# Nanobody design against Fusibacter alpha-ribazole phosphatase

Target, alpha-ribazole phosphatase from Fusibacter: MSKKTLYLIRHCRPTLVDGQRRFIGQTDLPLSEDGVIQAKALGQFFKDKDIEAIYCSDLMRSYDTAKEIGLQNELHVQVITAFKEINLGQWEGETFAEIARCYPEAFQARGQDIGYFRPPEGESFIDLSKRVLPIFEKIIRQDNKSVVIVGHAGVNRMILCNLLNIQMKNMFKISQNYGGINIIQGKISDLRLKTLNMLLEEIRE

Starting nanobody (both chains are numbered sequentially): QVQLQESGGGLVQAGGSLRLSCAASGSISRILKMGWYRQAPGKQREFVAISTSGTINYAGSVKGRFTISRDNAKNTVYLQMNSLEPEDTAVYYCNVLVNNEFYWGQGTQVTVSA

Structure prediction before any mutation:
Amino acid sequence: MSKKTLYLIRHCRPTLVDGQRRFIGQTDLPLSEDGVIQAKALGQFFKDKDIEAIYCSDLMRSYDTAKEIGLQNELHVQVITAFKEINLGQWEGETFAEIARCYPEAFQARGQDIGYFRPPEGESFIDLSKRVLPIFEKIIRQDNKSVVIVGHAGVNRMILCNLLNIQMKNMFKISQNYGGINIIQGKISDLRLKTLNMLLEEIRE
Amino acid sequence: QVQLQESGGGLVQAGGSLRLSCAASGSISRILKMGWYRQAPGKQREFVAISTSGTINYAGSVKGRFTISRDNAKNTVYLQMNSLEPEDTAVYYCNVLVNNEFYWGQGTQVTVSA
Repeated sequence: MSKKTLYLIRHCRPTLVDGQRRFIGQTDLPLSEDGVIQAKALGQFFKDKDIEAIYCSDLMRSYDTAKEIGLQNELHVQVITAFKEINLGQWEGETFAEIARCYPEAFQARGQDIGYFRPPEGESFIDLSKRVLPIFEKIIRQDNKSVVIVGHAGVNRMILCNLLNIQMKNMFKISQNYGGINIIQGKISDLRLKTLNMLLEEIRE
Repeated sequence: QVQLQESGGGLVQAGGSLRLSCAASGSISRILKMGWYRQAPGKQREFVAISTSGTINYAGSVKGRFTISRDNAKNTVYLQMNSLEPEDTAVYYCNVLVNNEFYWGQGTQVTVSA
């Protein structure tokens, strides 16, 4: 019987074009200067955690976050293309306000059926689950006792919903901030969420 | 080891066009992504466009004006930039994900005069 510790992290802060909330998806934004500082703090946090493996997506913001942790902990990062964020298709790069104004029926349909809605040329969250969950299960069954996965807000929410049997319609009730750490522990058959969305820079005792 | 060779930058008047290219060479087993980023003076590096085997994405500011394409036989990515505006002035960087690592080009200057 081996106890696992999984650190499921949302990538650090990306460079945002103008501070407005936009549909990012698979748009390959680099980390901002603040995001690099966050990633270095994550690397420092893990120095005494005896982590054995680090996984990330093929998006730069995930890779660069994971790379910083790996460099400080003498681990090579493993890129998992299936962990890339949801593809938001033709909506990528657009502001939420502009999509709501220009395509109000599509915007409302997404809000009412988050699991099945697909932006034009994009993915639904059910599509996301079909590529994410099998690879996640494969990783968690490996022999490593302590694992880091640097994912994305949608990917992390999907994994958490699956582990905790939370219905997909409720996935956005789970907060996932930039650089936020989720800690999951236990046997593979009984993984438990011990910490949700911990932020290093905002944690006070 | 992977090397990137960028070309095609320069000075152009507003409304004009430029075509950037970036060829990857060296120990290449598999290129997962090829893309373009840019950095204007005093700003952080920003995303412009990427191409993967199944997906092409553009920054909102360049949609409809810029086109990314790849020649996989030559391990080369291109950026056709049309209807250039002074705000497009920046150093443009090629970026590739190959052999489980990201590589950056040295950058090529694009200057768009009013």

All structures and binding effects described here were predicted by computation, not measured.

## Trial 1: K33A+T55R

In the starting design, the initial template, CDR1 residue K33 formed a salt bridge with target D28 and a hydrogen bond to the target's D58 backbone. T55 in CDR2 grazed target Q26 and N87. The pair was predicted to be strongly damaging, leaving no reliable binding pose. Removing a positive charge from an acidic patch was a plausible cause, though T55R may have contributed.

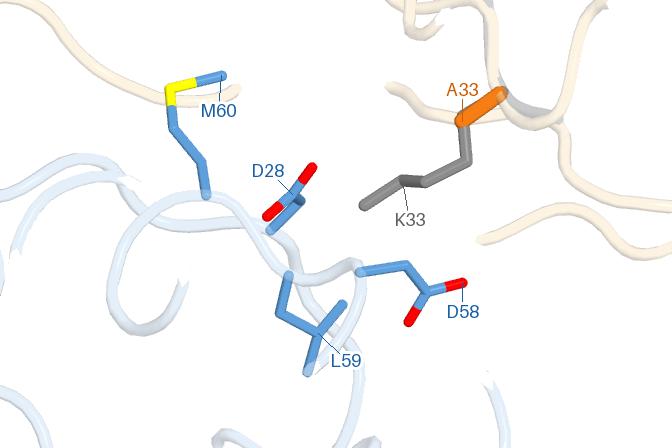
K33A overlaid on the template's pose near target D28, D58, L59 and M60, with the old side chain gray, the new one orange and target residues blue. Throughout, dashed lines are the polar contacts of just the one model drawn; the description keeps to bonds found in a majority of the models.

## Trial 2: L32R+L97R

L32 in CDR1 brushed target T81, while L97 in CDR3 rested against target D58. Together the changes were predicted to be severely damaging, and the nanobody had no dependable placement. Arginine might seem suited to a nearby aspartate, but one or both long, charged side chains may not have fitted.

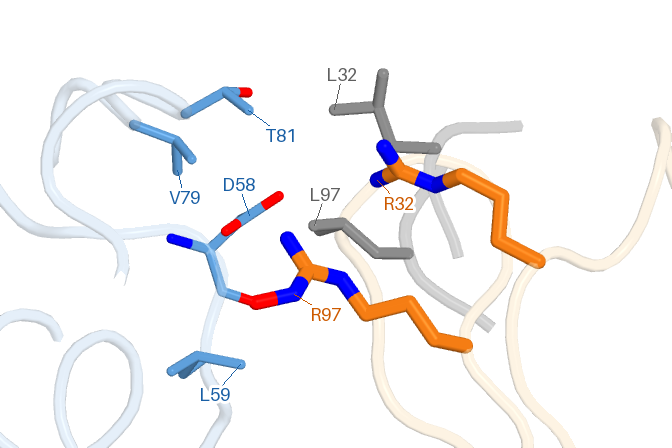
L32R and L97R with target D58, L59, V79 and T81.

## Trial 3: N57I

N57 in CDR2 hydrogen-bonded to target E92. Isoleucine was predicted to be tolerated, with no real gain, so the template was kept. I57 lay against target Q26, and the binder's L97 picked up target V79. The hydrogen bond was apparently replaceable by nonpolar contact.

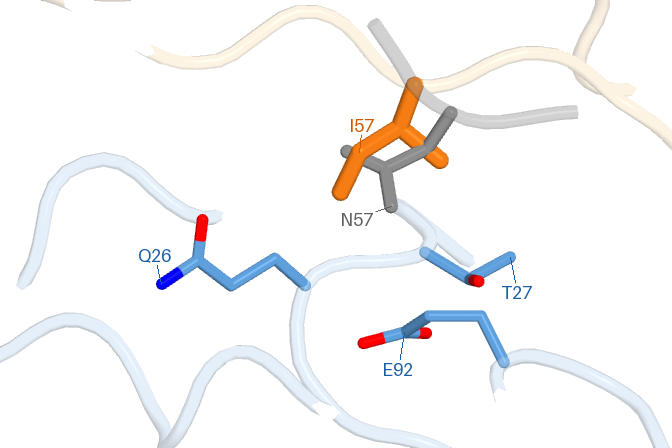
N57I with target Q26, T27 and E92.

## Trial 4: K33Y

This change affected only the CDR1 lysine that bound target D28 and the D58 backbone. The prediction was that it would be highly damaging, with no credible complex. Tyrosine can donate a hydrogen bond, but probably could not replace a flexible, positively charged side chain among these aspartates.

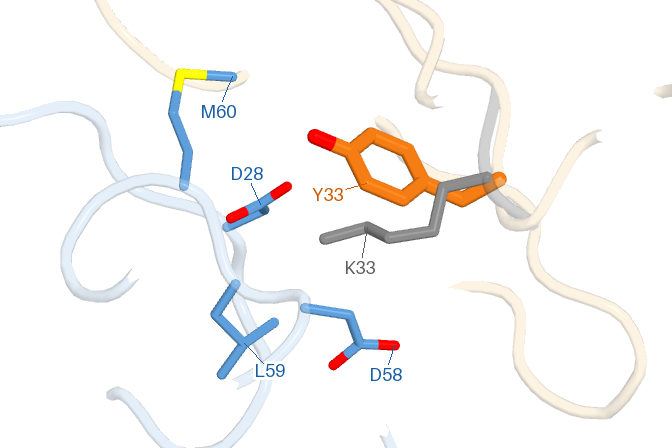
K33Y overlaid on the template's pose near target D28, D58, L59 and M60.

## Trial 5: N100Y

N100 in CDR3 hydrogen-bonded to the backbone of target V77 and V79 and leaned on V79. Tyrosine was predicted to be damaging. It still touched V79, but the backbone bonds disappeared, as did the bond from binder N57 to target E92. The small amide likely matched this loop's backbone in a way a ring could not.

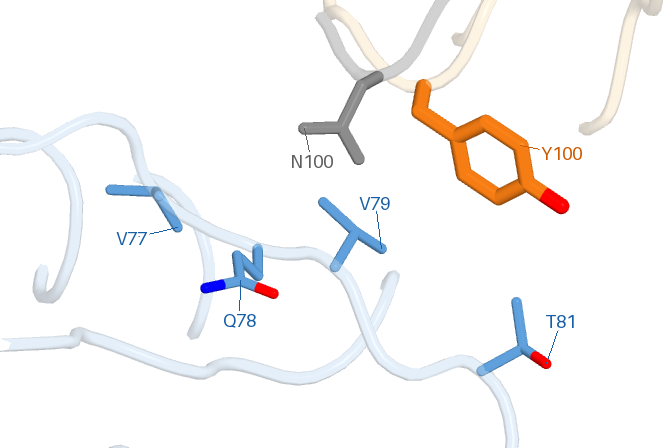
N100Y with target V77, Q78, V79 and T81.

## Trial 6: F102V

F102 in CDR3 lay against the target's helical residues M60 and Y63. Valine was predicted to be very damaging, and no trustworthy pose emerged. Although hydrophobic, it was probably too small to cover that surface.

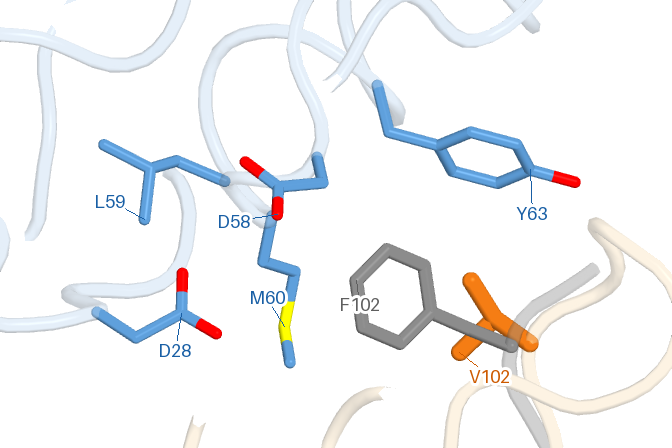
F102V overlaid on the template's pose near target D28, D58, L59, M60 and Y63.

## Trial 7: T52E+N57Y

Both changes fell in CDR2, where T52 had no consistent contact and N57 bonded to target E92. The combination was predicted to be advantageous and became the template.

E52 formed a salt bridge with target K84, though it also approached the like-charged target D58. Y57 lay against target Q26 and hydrogen-bonded to it. These gains seemingly outweighed the loss of one hydrogen bond from binder Y37 and the packing of binder F47, both with target D28. Neither change could be credited alone.

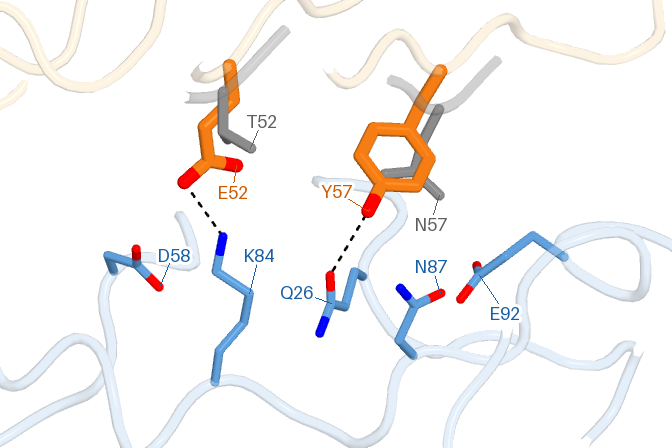
T52E and N57Y with target Q26, D58, K84, N87 and E92.

## Trial 8: N95H+N100D

In CDR3, N95 skimmed target M60, while N100 bonded to the target's V77 backbone and touched V79. A strongly damaging effect was predicted. H95 pressed against M60 and D100 stayed on V79, but the backbone bond was gone. In the framework, Y37 lost target P30, and Q44 lost target S32 and its bond to the target's E33 backbone. Aspartate cannot donate a side-chain hydrogen bond as asparagine does, and histidine may have been too bulky; either could have been responsible.

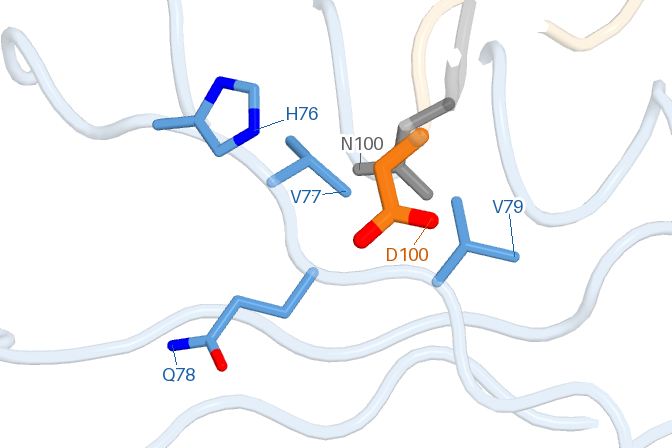
N100D with target H76, V77, Q78 and V79.

## Trial 9: L97I

The CDR3 leucine resting on target D58 was exchanged for its isomer. This was predicted to be severely damaging, with no well-defined pose. Since size and hydrophobicity were preserved, the result suggested a need for leucine's particular shape, in the interface or within CDR3 itself.

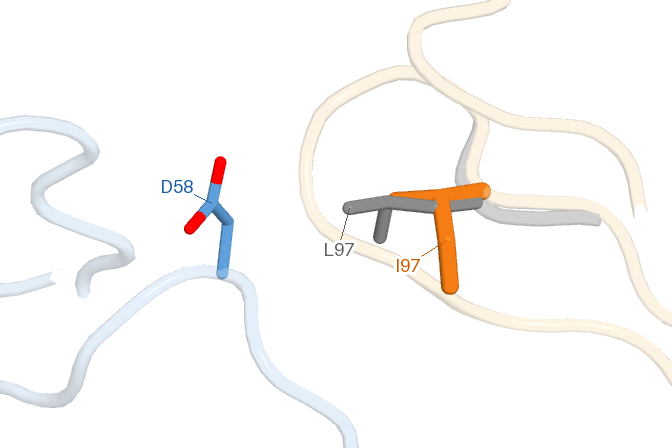
L97I overlaid on the template's pose near target D58.

## Trial 10: N100Y

This change was repeated in the T52E+N57Y template, where N100 contacted target V79 and bonded to the V77 backbone. Here it was predicted to be highly damaging. The nanobody shifted, leaving Y100 in only faint contact with target V17, D18 and R22, and binder L97 came off target D58. The asparagine's backbone bonding probably helped hold CDR3 in place.

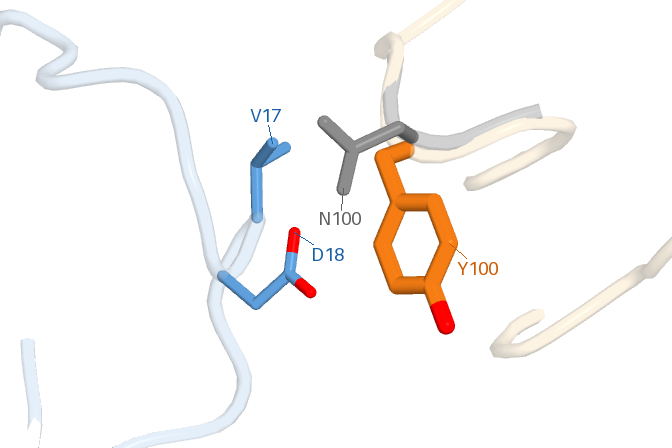
N100Y near target V17 and D18, with the template overlaid on the variant's pose.

## Trial 11: F102W

In the current template, F102 covered target L59, M60 and Y63. Tryptophan was predicted to be advantageous and was carried forward. W102 kept M60 and Y63 and reached target D28 in place of L59. Binder K33 also gained packing and a salt bridge with target D58. The larger ring likely filled the site better and helped seat the lysine.

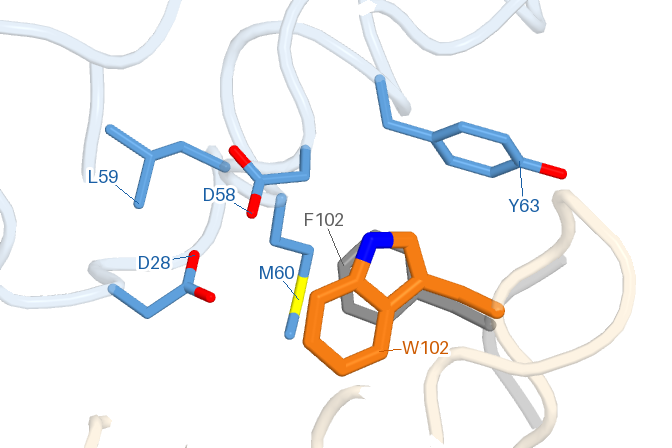
F102W with target D28, D58, L59, M60 and Y63.

## Trial 12: Y57W+L97K

Y57 touched and hydrogen-bonded to target Q26, and L97 sat against target D58. Changing both was predicted to be very damaging, and no convincing complex formed. Given the sensitivity of binder position 97 in trial 9, lysine was the likelier cause, but the effect of tryptophan remained unresolved.

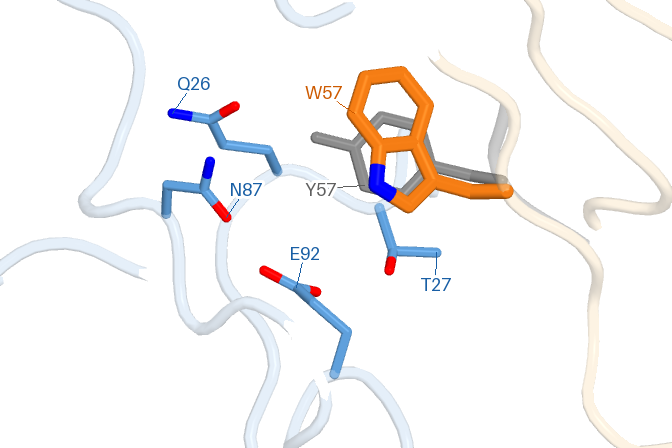
Y57W overlaid on the template's pose near target Q26, T27, N87 and E92.

## Trial 13: L97N

The leucine against target D58 was replaced by a polar residue of similar shape. The predicted effect was strongly damaging. N97 made no lasting contact, and binder N100 lost its bonds to the backbone of target V77 and V79. Leucine's nonpolar bulk may therefore have supported the neighbouring part of CDR3.

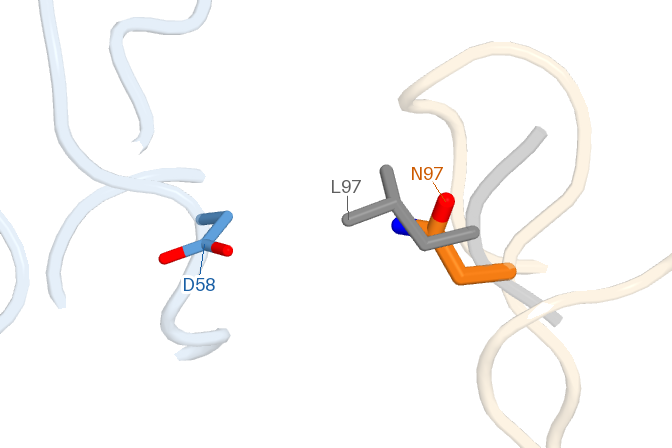
L97N with target D58.

## Trial 14: K33T

K33 now formed salt bridges with target D28 and D58, also contacted D58 through packing and a backbone bond, and lay near the like-charged target K84. Threonine was predicted to be severely damaging, leaving the pose uncertain. Any relief from repulsion was apparently outweighed by losing the lysine's reach and charge.

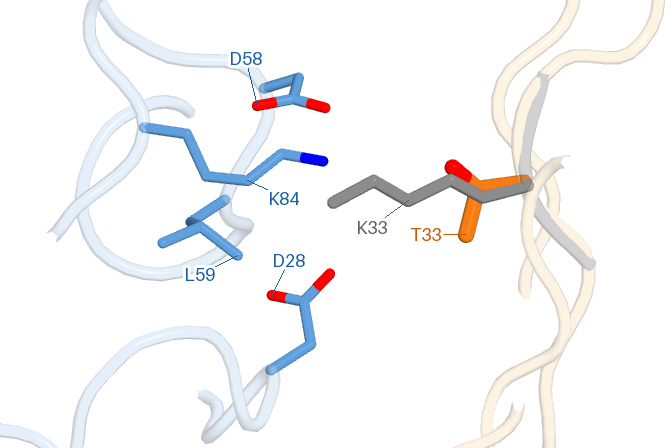
K33T overlaid on the template's pose near target D28, D58, L59 and K84.

## Trial 15: W102L

W102 spanned target D28, M60 and Y63. Leucine was predicted to be highly damaging and gave no reliable pose. As with valine, a smaller aliphatic side chain seemed unable to stand in for a broad ring.

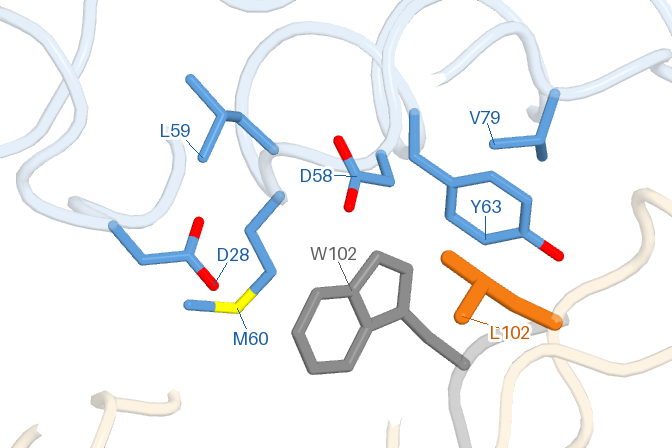
W102L with target D28, D58, L59, M60, Y63 and V79.

## Trial 16: Y57N+W102Y

This trial restored the original asparagine in place of Y57, which bound target Q26, and substituted the tryptophan lying on target D28, M60 and Y63. The pair was predicted to be damaging.

N57 found no stable partner. Y102 stayed on target M60 and Y63, hydrogen-bonded to the backbone of target D58 and M60, and bonded to Y63 through its own backbone. However, binder K33 lost its packing and salt bridge with D58, and binder F47 lost target L29. The new bonds apparently did not make up for the losses, which could not be assigned to one change.

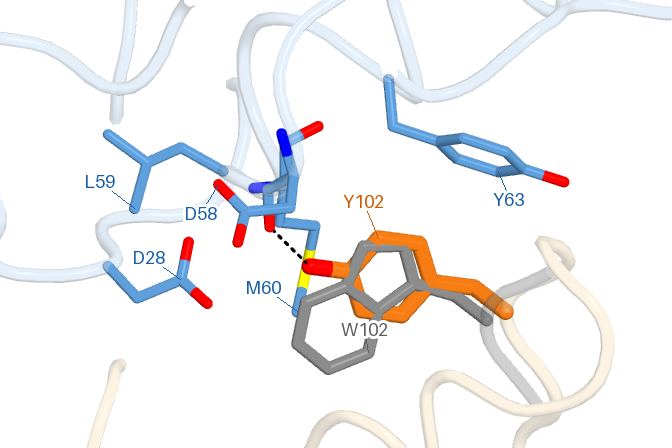
W102Y with target D28, D58, L59, M60 and Y63.

## Trial 17: N95V

N95 in CDR3 made only glancing contact with target M60. Valine was predicted to be advantageous and was adopted. V95 settled against M60, and binder N100 gained contact with target Q78, while binder I50 lost target D28. A compact nonpolar side chain probably suited the methionine better than an amide did.

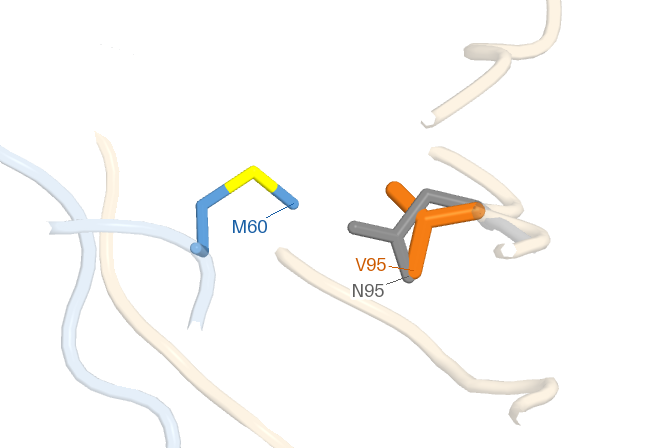
N95V with target M60.

## Final design

The best design carried T52E+N57Y+N95V+F102W. It was predicted to bind far better than the start, with a confidently modelled interface.

Final sequence: QVQLQESGGGLVQAGGSLRLSCAASGSISRILKMGWYRQAPGKQREFVAISESGTIYYAGSVKGRFTISRDNAKNTVYLQMNSLEPEDTAVYYCVVLVNNEWYWGQGTQVTVSA

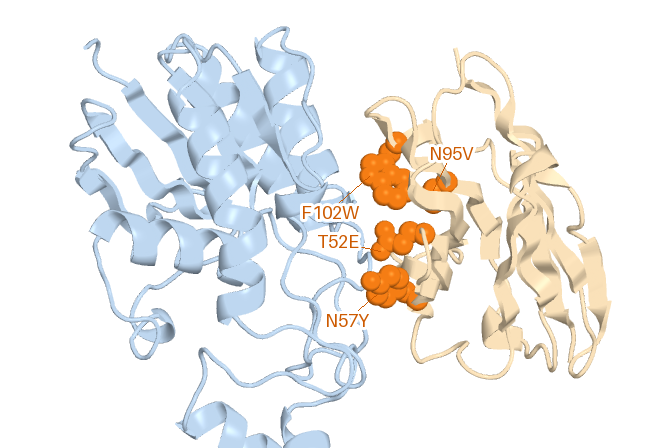
The whole final complex, with the target pale blue, the nanobody pale orange and side chains that differ from the start as orange spheres.

## What the target wants from a binder

The predictions favor a lysine at binder position 33, facing target D28 and D58, and nonpolar cover for the target's helical M60 and Y63. That cover came best from a large aromatic at binder position 102, preferably tryptophan, with a compact valine at 95. They also favor keeping CDR3's L97 against target D58 and its N100 bonded to the backbone of target V77 and V79.

CDR2 appeared more adaptable, with E52 and Y57 favored as a pair, meeting target K84 and Q26 respectively. Framework residues Y37, Q44, R45, F47 and W104 also contacted the target, and binder E101 formed a salt bridge with target K67, but none of these was varied.

The predictions argue against neutralizing binder position 33, putting smaller aliphatic residues at 102, placing tyrosine at 100, or replacing L97, even with isoleucine. Positive charge at 97, tried only alongside other changes, was also disfavored despite the adjacent target aspartate.